A tyrosine on a β-strand, offering both an aromatic ring and a hydroxyl, marks this site on a DUF2325 domain-containing protein from Flexistipes. The binder is an antibody Fv. All structures and binding changes described here come from a computer model, and none is measured.

Target sequence: MNVYILGGLKRLEKEYKKVGRKHGCKTRVLNTHCTNCNKCLKDSDAVIFMVDNASHKMVQSAKQTCKKNNIPMIFTDKASVNSLDSLISCMASRKNNPAACSI

Starting antibody: VH: EVKLEESGGGLVQPGRSMKLSCVASGFTFSDVSMNWVRQSPEKGLEWIAQIDREFDSHETYYSDSVKGRFTISRDDSKSSVYLQMKNLRSEDMGIYYCTWTENNALNWGQGTSVTVSS VL: DVVMTQTPLSLPVSLGDQASISCRSSQSLDVFGRYNGLHWYLQKPGQSPKLLIHRASNRASGVPDRFSGSGSGTDFTLKISRVEAEDLGVYFCSQSKDDSPTFGGGTKLELK

Predicted starting complex, target first:
Amino acid sequence: MNVYILGGLKRLEKEYKKVGRKHGCKTRVLNTHCTNCNKCLKDSDAVIFMVDNASHKMVQSAKQTCKKNNIPMIFTDKASVNSLDSLISCMASRKNNPAACSI
Amino acid sequence: EVKLEESGGGLVQPGRSMKLSCVASGFTFSDVSMNWVRQSPEKGLEWIAQIDREFDSHETYYSDSVKGRFTISRDDSKSSVYLQMKNLRSEDMGIYYCTWTENNALNWGQGTSVTVSS
Amino acid sequence: DVVMTQTPLSLPVSLGDQASISCRSSQSLDVFGRYNGLHWYLQKPGQSPKLLIHRASNRASGVPDRFSGSGSGTDFTLKISRVEAEDLGVYFCSQSKDDSPTFGGGTKLELK
């Protein structure tokens, strides 16, 4: 199960990955420019947007890829490890609507 | 045309080491995750190891049956993936397939045979 | 680990028959409302496995439309509407939901 985090804090990347593994997820942080974000995201199971830390251009490009490929999009204004933990737990409990876990 | 060509299999004694290689062509190798899967009459198809694409930092994953004995690696400049197998046992015998991940599923090579015999 | 159980183990058919192969997982394969981790492969005699269906119901490139996949939760089905000689071989289902992918034991599709 592959979950991408857009706009996370680089200093927390190891902690984000630990939280992901706790929930059986491969969490991957997209902190830098991806020349072809469509190729990077198209096989994702979900994308979490930490909107306060993400560039507007990167967010819009990722949103279009998610819409095209029917990938669930979860938005949050938080970037803490504890908020990510709660967010993934919520997503796992909401089978057909993980986007409802947006904060 | 997509091709995966495994090599390095053969006969090996128990407790010895062997290194498998796989050369890929026909797709952008650095964009995909690579795996090794083995097939034996006793256990059927069994996933062994995965190494992630460059974008995902080449993270590695192993089945519990081989963890600590096998090492997966890749060289994107040579479009190659490797499996270093140490301390081989009779239960490691089988056909080893190189695979690449697309749409969460596997695309398979032709396989290389590993025989572990005294 | 997720155990994948296939039935039947052997499926004798005549050419032109419908065929149905079942795959059951020990845990739900639901991933955020989708089944992106359920796949089907065909291994013809003397060959390596080839992808038929990915993500439960999507045919791989070059796979005829007589093949279809369906199912949800823990129960999945591969159907062949009209069996042809090139369809003979062993069919495998697999899961890639978690970090340890697993495969079914196989279903041999063979002539009566």
């Amino acid at each position: 199960m592959n979950v991408y985090i857009l706009g996370g804090l680089k200093r927390l990347e190891k902690e984000y990955k630990k939280v992901g593994r706790k929930h059986g997820c491969k969490t991957r942080v997209l902190n830098t420019h991806c020349t072809n974000c469509n190729k990077c995201l198209k096989d994702s199971d979900a994308v979490i947007f930490m909107v306060d830390n993400a560039s507007h251009k990167m967010v819009q490009s990722a949103k279009q890829t998610c819409k095209k490929n029917n990938i669930p999009m979860i938005f949050t204004d938080k970037a803490s490890v504890n908020s990510l933990d709660s967010l993934i737990s919520c997503m796992a409990s909401r089978k057909n609507n993980p986007a409802a876990c947006s904060i | 045309e997509v091709k995966l060509e495994e090599s390095g299999g053969g006969l090996v004694q128990p407790g010895r080491s062997m290194k498998l290689s796989c050369v890929a062509s026909g797709f952008t190798f650095s964009d995909v995750s690579m795996n090794w899967v083995r097939q034996s009459p006793e256990k059927g198809l069994e996933w062994i190891a995965q190494i992630d694409r460059e974008f995902d930092s080449h993270e590695t994953y192993y089945s519990d049956s081989v963890k600590g004995r096998f090492t997966i690696s890749r060289d994107d400049s040579k479009s190659s993936v490797y499996l270093q197998m140490k301390n081989l046992r009779s239960e490691d015998m089988g056909i080893y397939y190189c695979t690449w991940t697309e749409n969460n599923a596997l695309n398979w090579g032709q396989g290389t045979s590993v025989t572990v015999s005294s | 680990d997720v155990v994948m159980t296939q039935t039947p183990l052997s499926l004798p058919v005549s050419l032109g028959d419908q065929a149905s192969i079942s795959c059951r997982s020990s845990q739900s394969l639901d991933v955020f409302g989708r089944y992106n981790g359920l796949h089907w492969y065909l291994q013809k005699p003397g060959q390596s496995p080839k992808l038929l269906i990915h993500r439960a119901s999507n045919r791989a490139s070059g796979v005829p439309d007589r093949f279809s996949g369906s199912g949800s939760g823990t129960d999945f089905t591969l159907k062949i509407s009209r069996v042809e000689a090139e369809d003979l071989g062993v069919y495998f289902c697999s899961q890639s939901k978690d970090d340890s992918p697993t495969f079914g034991g196989g279903t041999k599709l063979e002539l009566k």

Heavy- and light-chain residues carry the prefixes H: and L:, target residues have none, and numbering is sequential along each chain. Each variant is compared with the parent, the best design up to that point.

## Variant 1: H:R53K, H:F55T

In CDR-H2, H:R53 hydrogen-bonds to that tyrosine, Y4, and to the C40 backbone, while H:F55 rests against L30, C34 and C40. With H:R53K and H:F55T, the antibody is predicted to bind far less readily. No reliable pose emerges. Lysine lacks arginine's branched hydrogen-bond donors and threonine covers less surface than a ring, so either could be responsible.

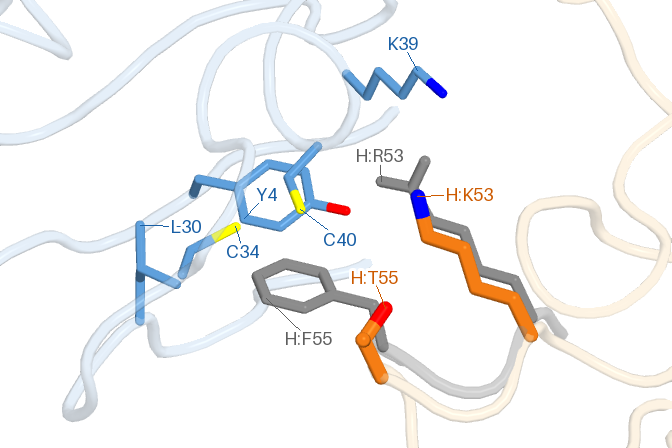
H:R53K and H:F55T laid onto the parent's pose near Y4, L30, C34 and C40, with old side chains gray, new ones orange and target residues blue. Dashes in these pictures mark polar contacts in a single prediction; the text follows the consensus of the predictions, so the two can differ.

## Variant 2: L:R34Q

L:R34, in CDR-L1, hydrogen-bonds to the backbone of D45 and N70. The predicted interaction between the target and the L:R34Q variant suffers. The model cannot place the antibody with confidence. Glutamine can still donate hydrogen bonds, but may lack the reach and charge that suit these loops.

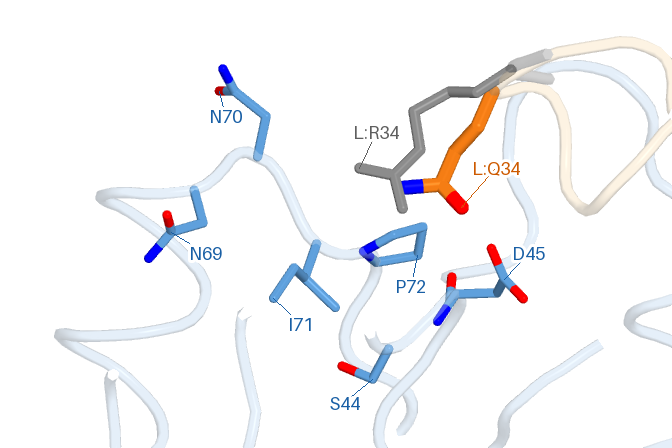
L:R34Q beside S44, D45, N69 and N70.

## Variant 3: H:D31P, H:D56N, L:F32I

H:D31 of CDR-H1 forms a salt bridge with K39. H:D56 forms one with R28 and hydrogen-bonds to Y4, and L:F32 lies against M1, D45, A46, M91 and P98. The expectation is that these mutations greatly weaken binding. The pose becomes uncertain, and with both acids and an aromatic ring removed together, the cause cannot be singled out.

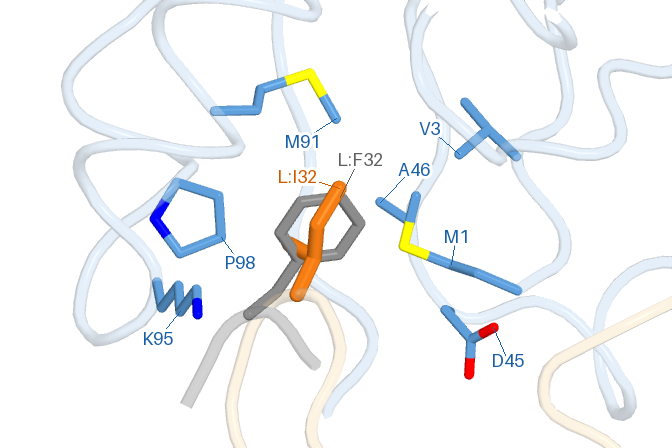
L:F32I among M1, D45, A46, M91 and P98.

## Variant 4: H:Q50N, H:R53G, L:R34E

H:Q50 hydrogen-bonds to K26, H:R53 to Y4 and C40, and L:R34 to the D45 and N70 backbone. Think of this set as a large downgrade to predicted binding. No dependable complex results. The glutamine is shortened, one arginine loses its side chain and the other reverses its charge beside an acidic loop; each may contribute.

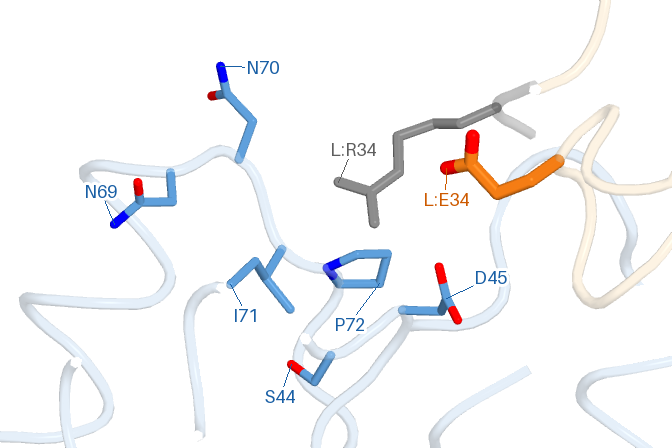
L:R34E facing S44, D45, N69 and N70.

## Variant 5: H:N104H

H:N104, in CDR-H3, only grazes N2 and D43. Carrying H:N104H, the antibody is predicted to bind more readily, and this variant becomes the parent.

The histidine adds just a glancing contact with D45. Elsewhere, L:Y35 gains a hydrogen bond to D45 and L:R34 settles against I71 and P72, while L:D30 leaves K95. The benefit therefore seems indirect, perhaps a better seating of CDR-L1.

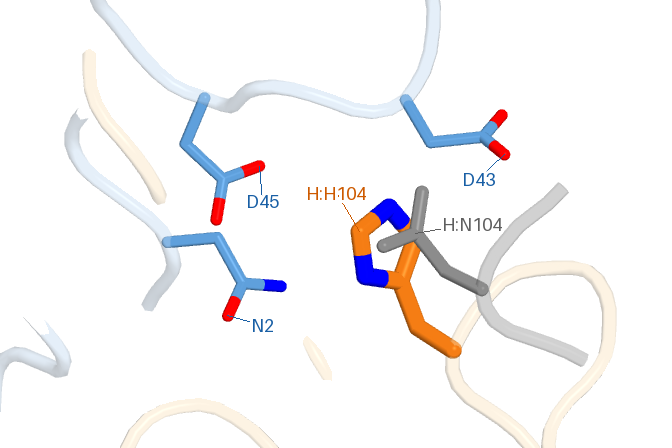
H:N104H near N2, D43 and D45.

## Variant 6: H:D31Y, H:R53F, L:S100G

H:D31 pairs with K39, H:R53 bonds to Y4 and C40, and L:S100 of CDR-L3 brushes R21. The modelled interaction with this variant suffers badly, and its pose is unresolved. Aromatic rings probably cannot replace the charged contacts, although the glycine may also play a part.

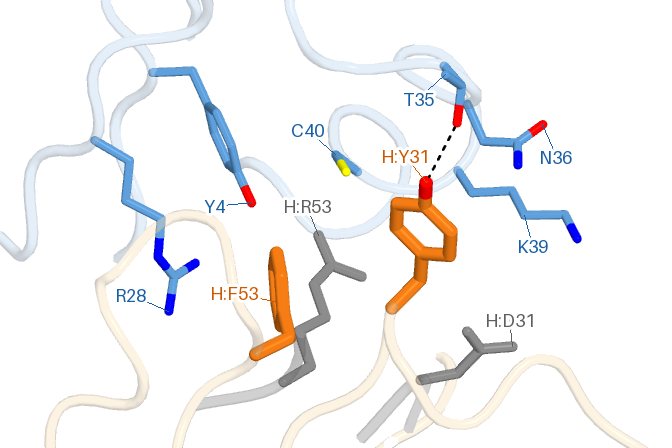
H:D31Y and H:R53F near Y4, K39 and C40.

## Variant 7: H:D56E

H:D56 hydrogen-bonds to Y4 and lies against R28 in a salt bridge. The prediction is that H:D56E weakens binding.

Glutamate keeps the hydrogen bond and the packing but loses the salt bridge. Nearby, H:R53 trades the C40 backbone for a salt bridge with D43, and H:F55 slips off Y4. The charge is unchanged, so the extra methylene probably misplaces the carboxylate and disturbs the loop.

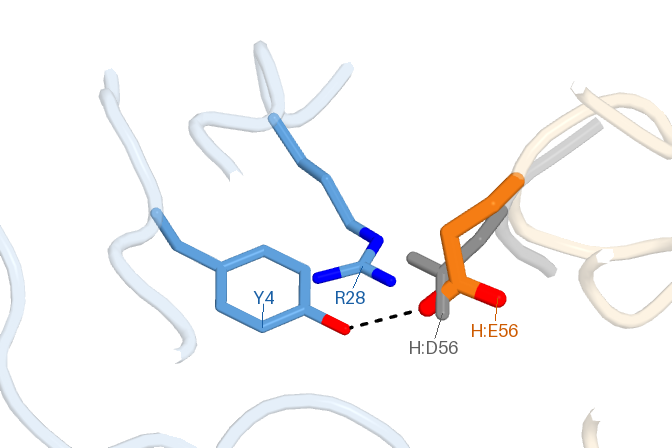
H:D56E beside Y4 and R28.

## Variant 8: L:D99Y

L:D99, in CDR-L3, forms a salt bridge with R21, packs against G24 and K26, and shares a backbone hydrogen bond with G24. Think of L:D99Y as roughly neutral for predicted binding; the parent stays.

Tyrosine preserves the G24 and K26 contacts and leans on R21. New salt bridges join H:E59 to R21 and H:D52 to K26, plausibly making up for the lost one.

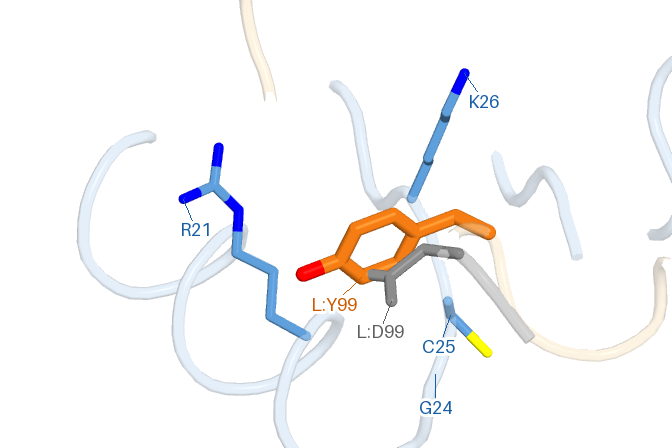
L:D99Y beside R21, G24, C25 and K26.

## Variant 9: H:D56Q, L:G33S, L:K97D

H:D56 engages Y4 and R28, while L:G33 and L:K97 make backbone hydrogen bonds with K95 and M1, respectively. With these mutations, the antibody is expected to bind much less readily. The model finds no convincing placement. Losing the acid at R28 is one possible cause, but replacing a glycine or reversing a charge can also shift a loop and its backbone bonds.

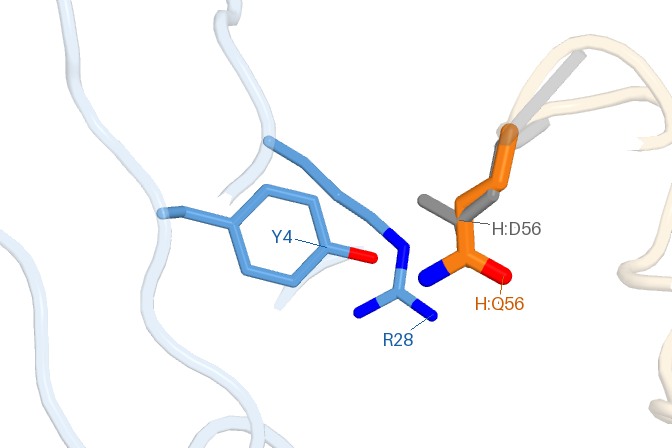
H:D56Q laid onto the parent's pose beside Y4 and R28.

## Variant 10: H:D52W, H:D56I, L:D99P

H:D52 and H:D56 both form salt bridges with R28, and L:D99 pairs with R21 and bonds to the G24 backbone. The computed interaction suffers severely, leaving no trustworthy pose. R28 loses its acidic partners, and proline has no backbone NH to donate. Their separate effects are unknown.

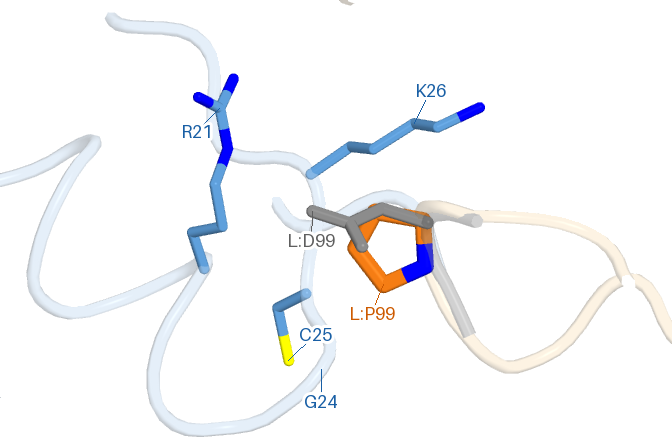
L:D99P near R21, G24 and K26.

## Variant 11: H:T28D

H:T28, in CDR-H1, has no lasting contact with the target. The model suggests that H:T28D leaves binding about unchanged, and the parent is retained. The aspartate does form a salt bridge with K39. Such a pair at the rim may barely repay the cost of displacing water.

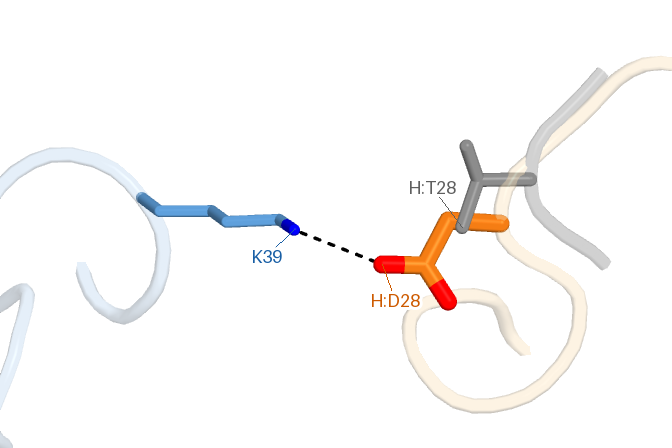
H:T28D beside K39.

## Variant 12: L:Y35F

L:Y35, in CDR-L1, rests on D45 and hydrogen-bonds to it. Think of L:Y35F as a major downgrade to predicted binding. The complex can no longer be modelled reliably. Only the hydroxyl is removed, which suggests that D45 needs a hydrogen-bond donor here and that a ring alone is insufficient.

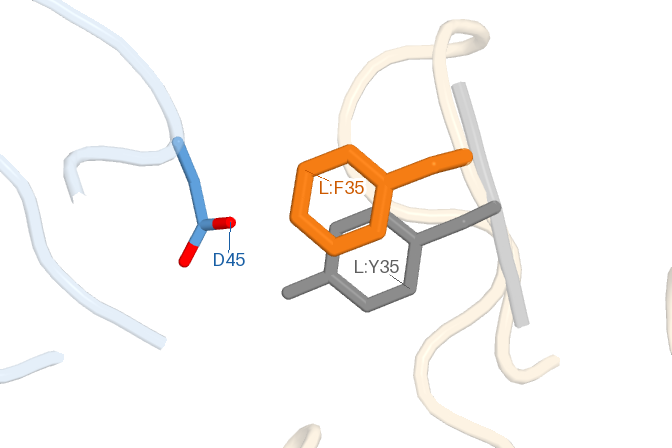
L:Y35F beside D45.

## Variant 13: L:R34N

In this parent, L:R34 bonds to the backbone of S44, D45, N69 and N70 and lies along I71 and P72. With L:R34N, the antibody is predicted to bind far less readily, and no clear pose survives. As with glutamine and glutamate, the likely shortcoming is the lack of a long, positive side chain that can reach the carbonyls of both loops.

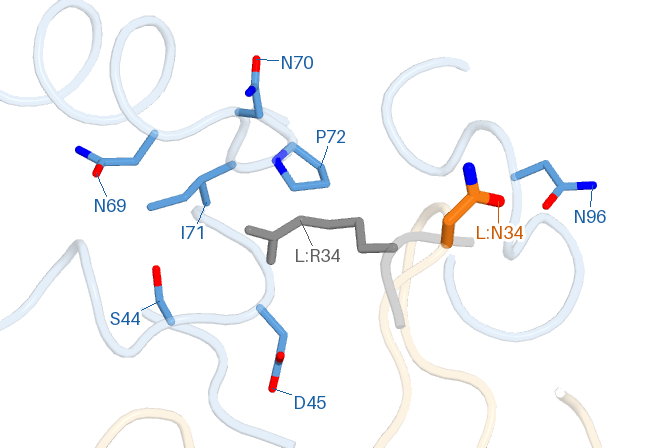
L:R34N near S44, D45, N69, N70, I71 and P72.

## Variant 14: L:V31T, L:D98F, L:D99Y

L:V31 touches M1 and D45, L:D98 skims G24, and L:D99 contacts R21, G24 and K26. The predicted interaction benefits, and all these mutations pass into the new parent.

L:T31 keeps only D45. L:F98 covers G24 and C25, and L:Y99 covers these and K26 while retaining the backbone bond. The H:E59 and H:D52 salt bridges seen with L:D99Y return. G24 has no side chain, so it may offer a flat surface for rings. Since L:D99Y alone was neutral, the gain probably needs at least one of the other mutations.

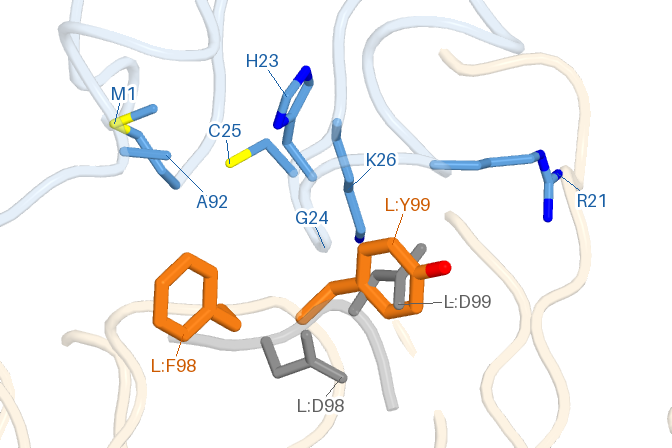
L:D98F and L:D99Y against R21, H23, G24, C25 and K26.

## Variant 15: H:T28D, L:D30N

H:T28 makes no consistent contact, and L:D30 just reaches N96. The forecast is that this pair strengthens binding, and the variant becomes the parent.

The new side chains only graze K39 and N96, respectively. H:D31, however, gains packing against K39 and both a salt bridge and a backbone hydrogen bond with K42, while H:F55 leaves Y4 and C34. A shift of the heavy chain may explain the gain. H:T28D was neutral in an earlier parent, but L:D30N is untested alone, so the credit stays with the pair.

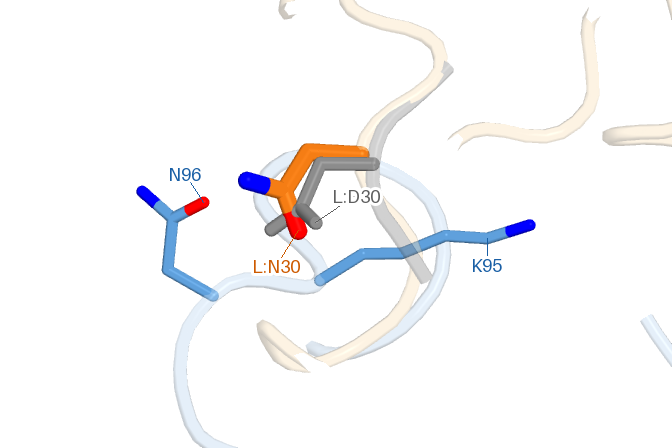
L:D30N near K95 and N96.

## Variant 16: L:T31H

L:T31 sits against D45. Think of L:T31H as a downgrade to modelled binding. Histidine touches M1 and gives up D45. Valine and threonine both contact that aspartate, so a compact, branched side chain seems to fit better than a ring.

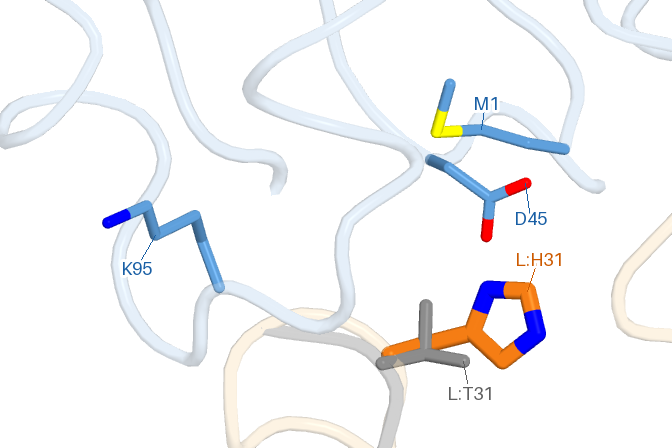
L:T31H near M1, D45 and K95.

## Variant 17: H:D31F

H:D31 packs against K39 and holds K42 through a salt bridge and a backbone hydrogen bond. With H:D31F, the antibody is predicted to bind far less readily.

Phenylalanine keeps only the K39 packing, and H:R53 loses a hydrogen bond to the K39 backbone. H:F55 regains Y4 and C34, without rescuing the variant. These lysines appear to favor an acid, consistent with the proline and tyrosine variants.

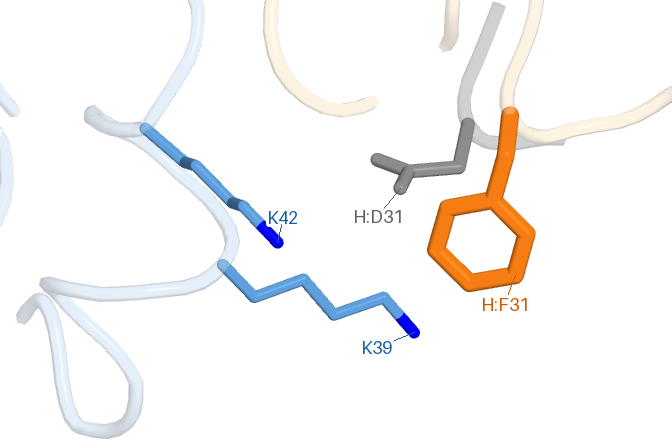
H:D31F beside K39 and K42.

## What the target wants

The best design is variant 15, which carries H:T28D, H:N104H, L:D30N, L:V31T, L:D98F and L:D99Y. Its interface is modelled with confidence, and its predicted binding is far better than that of the starting antibody.

Final antibody: VH: EVKLEESGGGLVQPGRSMKLSCVASGFDFSDVSMNWVRQSPEKGLEWIAQIDREFDSHETYYSDSVKGRFTISRDDSKSSVYLQMKNLRSEDMGIYYCTWTENHALNWGQGTSVTVSS VL: DVVMTQTPLSLPVSLGDQASISCRSSQSLNTFGRYNGLHWYLQKPGQSPKLLIHRASNRASGVPDRFSGSGSGTDFTLKISRVEAEDLGVYFCSQSKFYSPTFGGGTKLELK

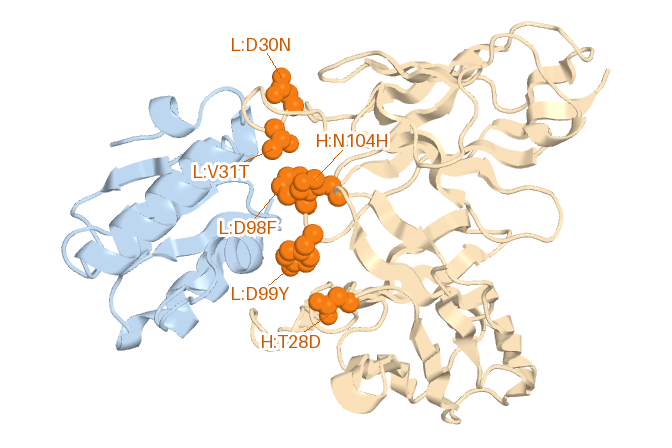
The final complex, with the target pale blue, the antibody pale orange and side chains that differ from the start as orange spheres.

On the heavy chain, the predictions favor acids facing the target's basic residues: H:D31 at K39 and K42, H:D52 at K26 and R28, H:E59 at K17 and R21, and the short H:D56 at R28 and Y4. H:R53 donates hydrogen bonds to Y4 and nearby backbone, although it was only changed alongside other residues.

On the light chain, they favor donors around the D45 and N70 loops, namely arginine at L:34 and tyrosine at L:35, with a compact residue at L:31. The ring of L:F32 lies among M1, P72, M91 and P98. Aromatics at L:98 and L:99 cover the G24 region, with support only as part of a combination. Histidine at H:104 is favored despite its slight direct contact.

The predictions argue against shortening and neutralizing L:R34, removing the L:Y35 hydroxyl, lengthening H:D56, and placing a ring at H:31 or L:31. A new salt bridge at the rim is not by itself a reason to expect tighter binding.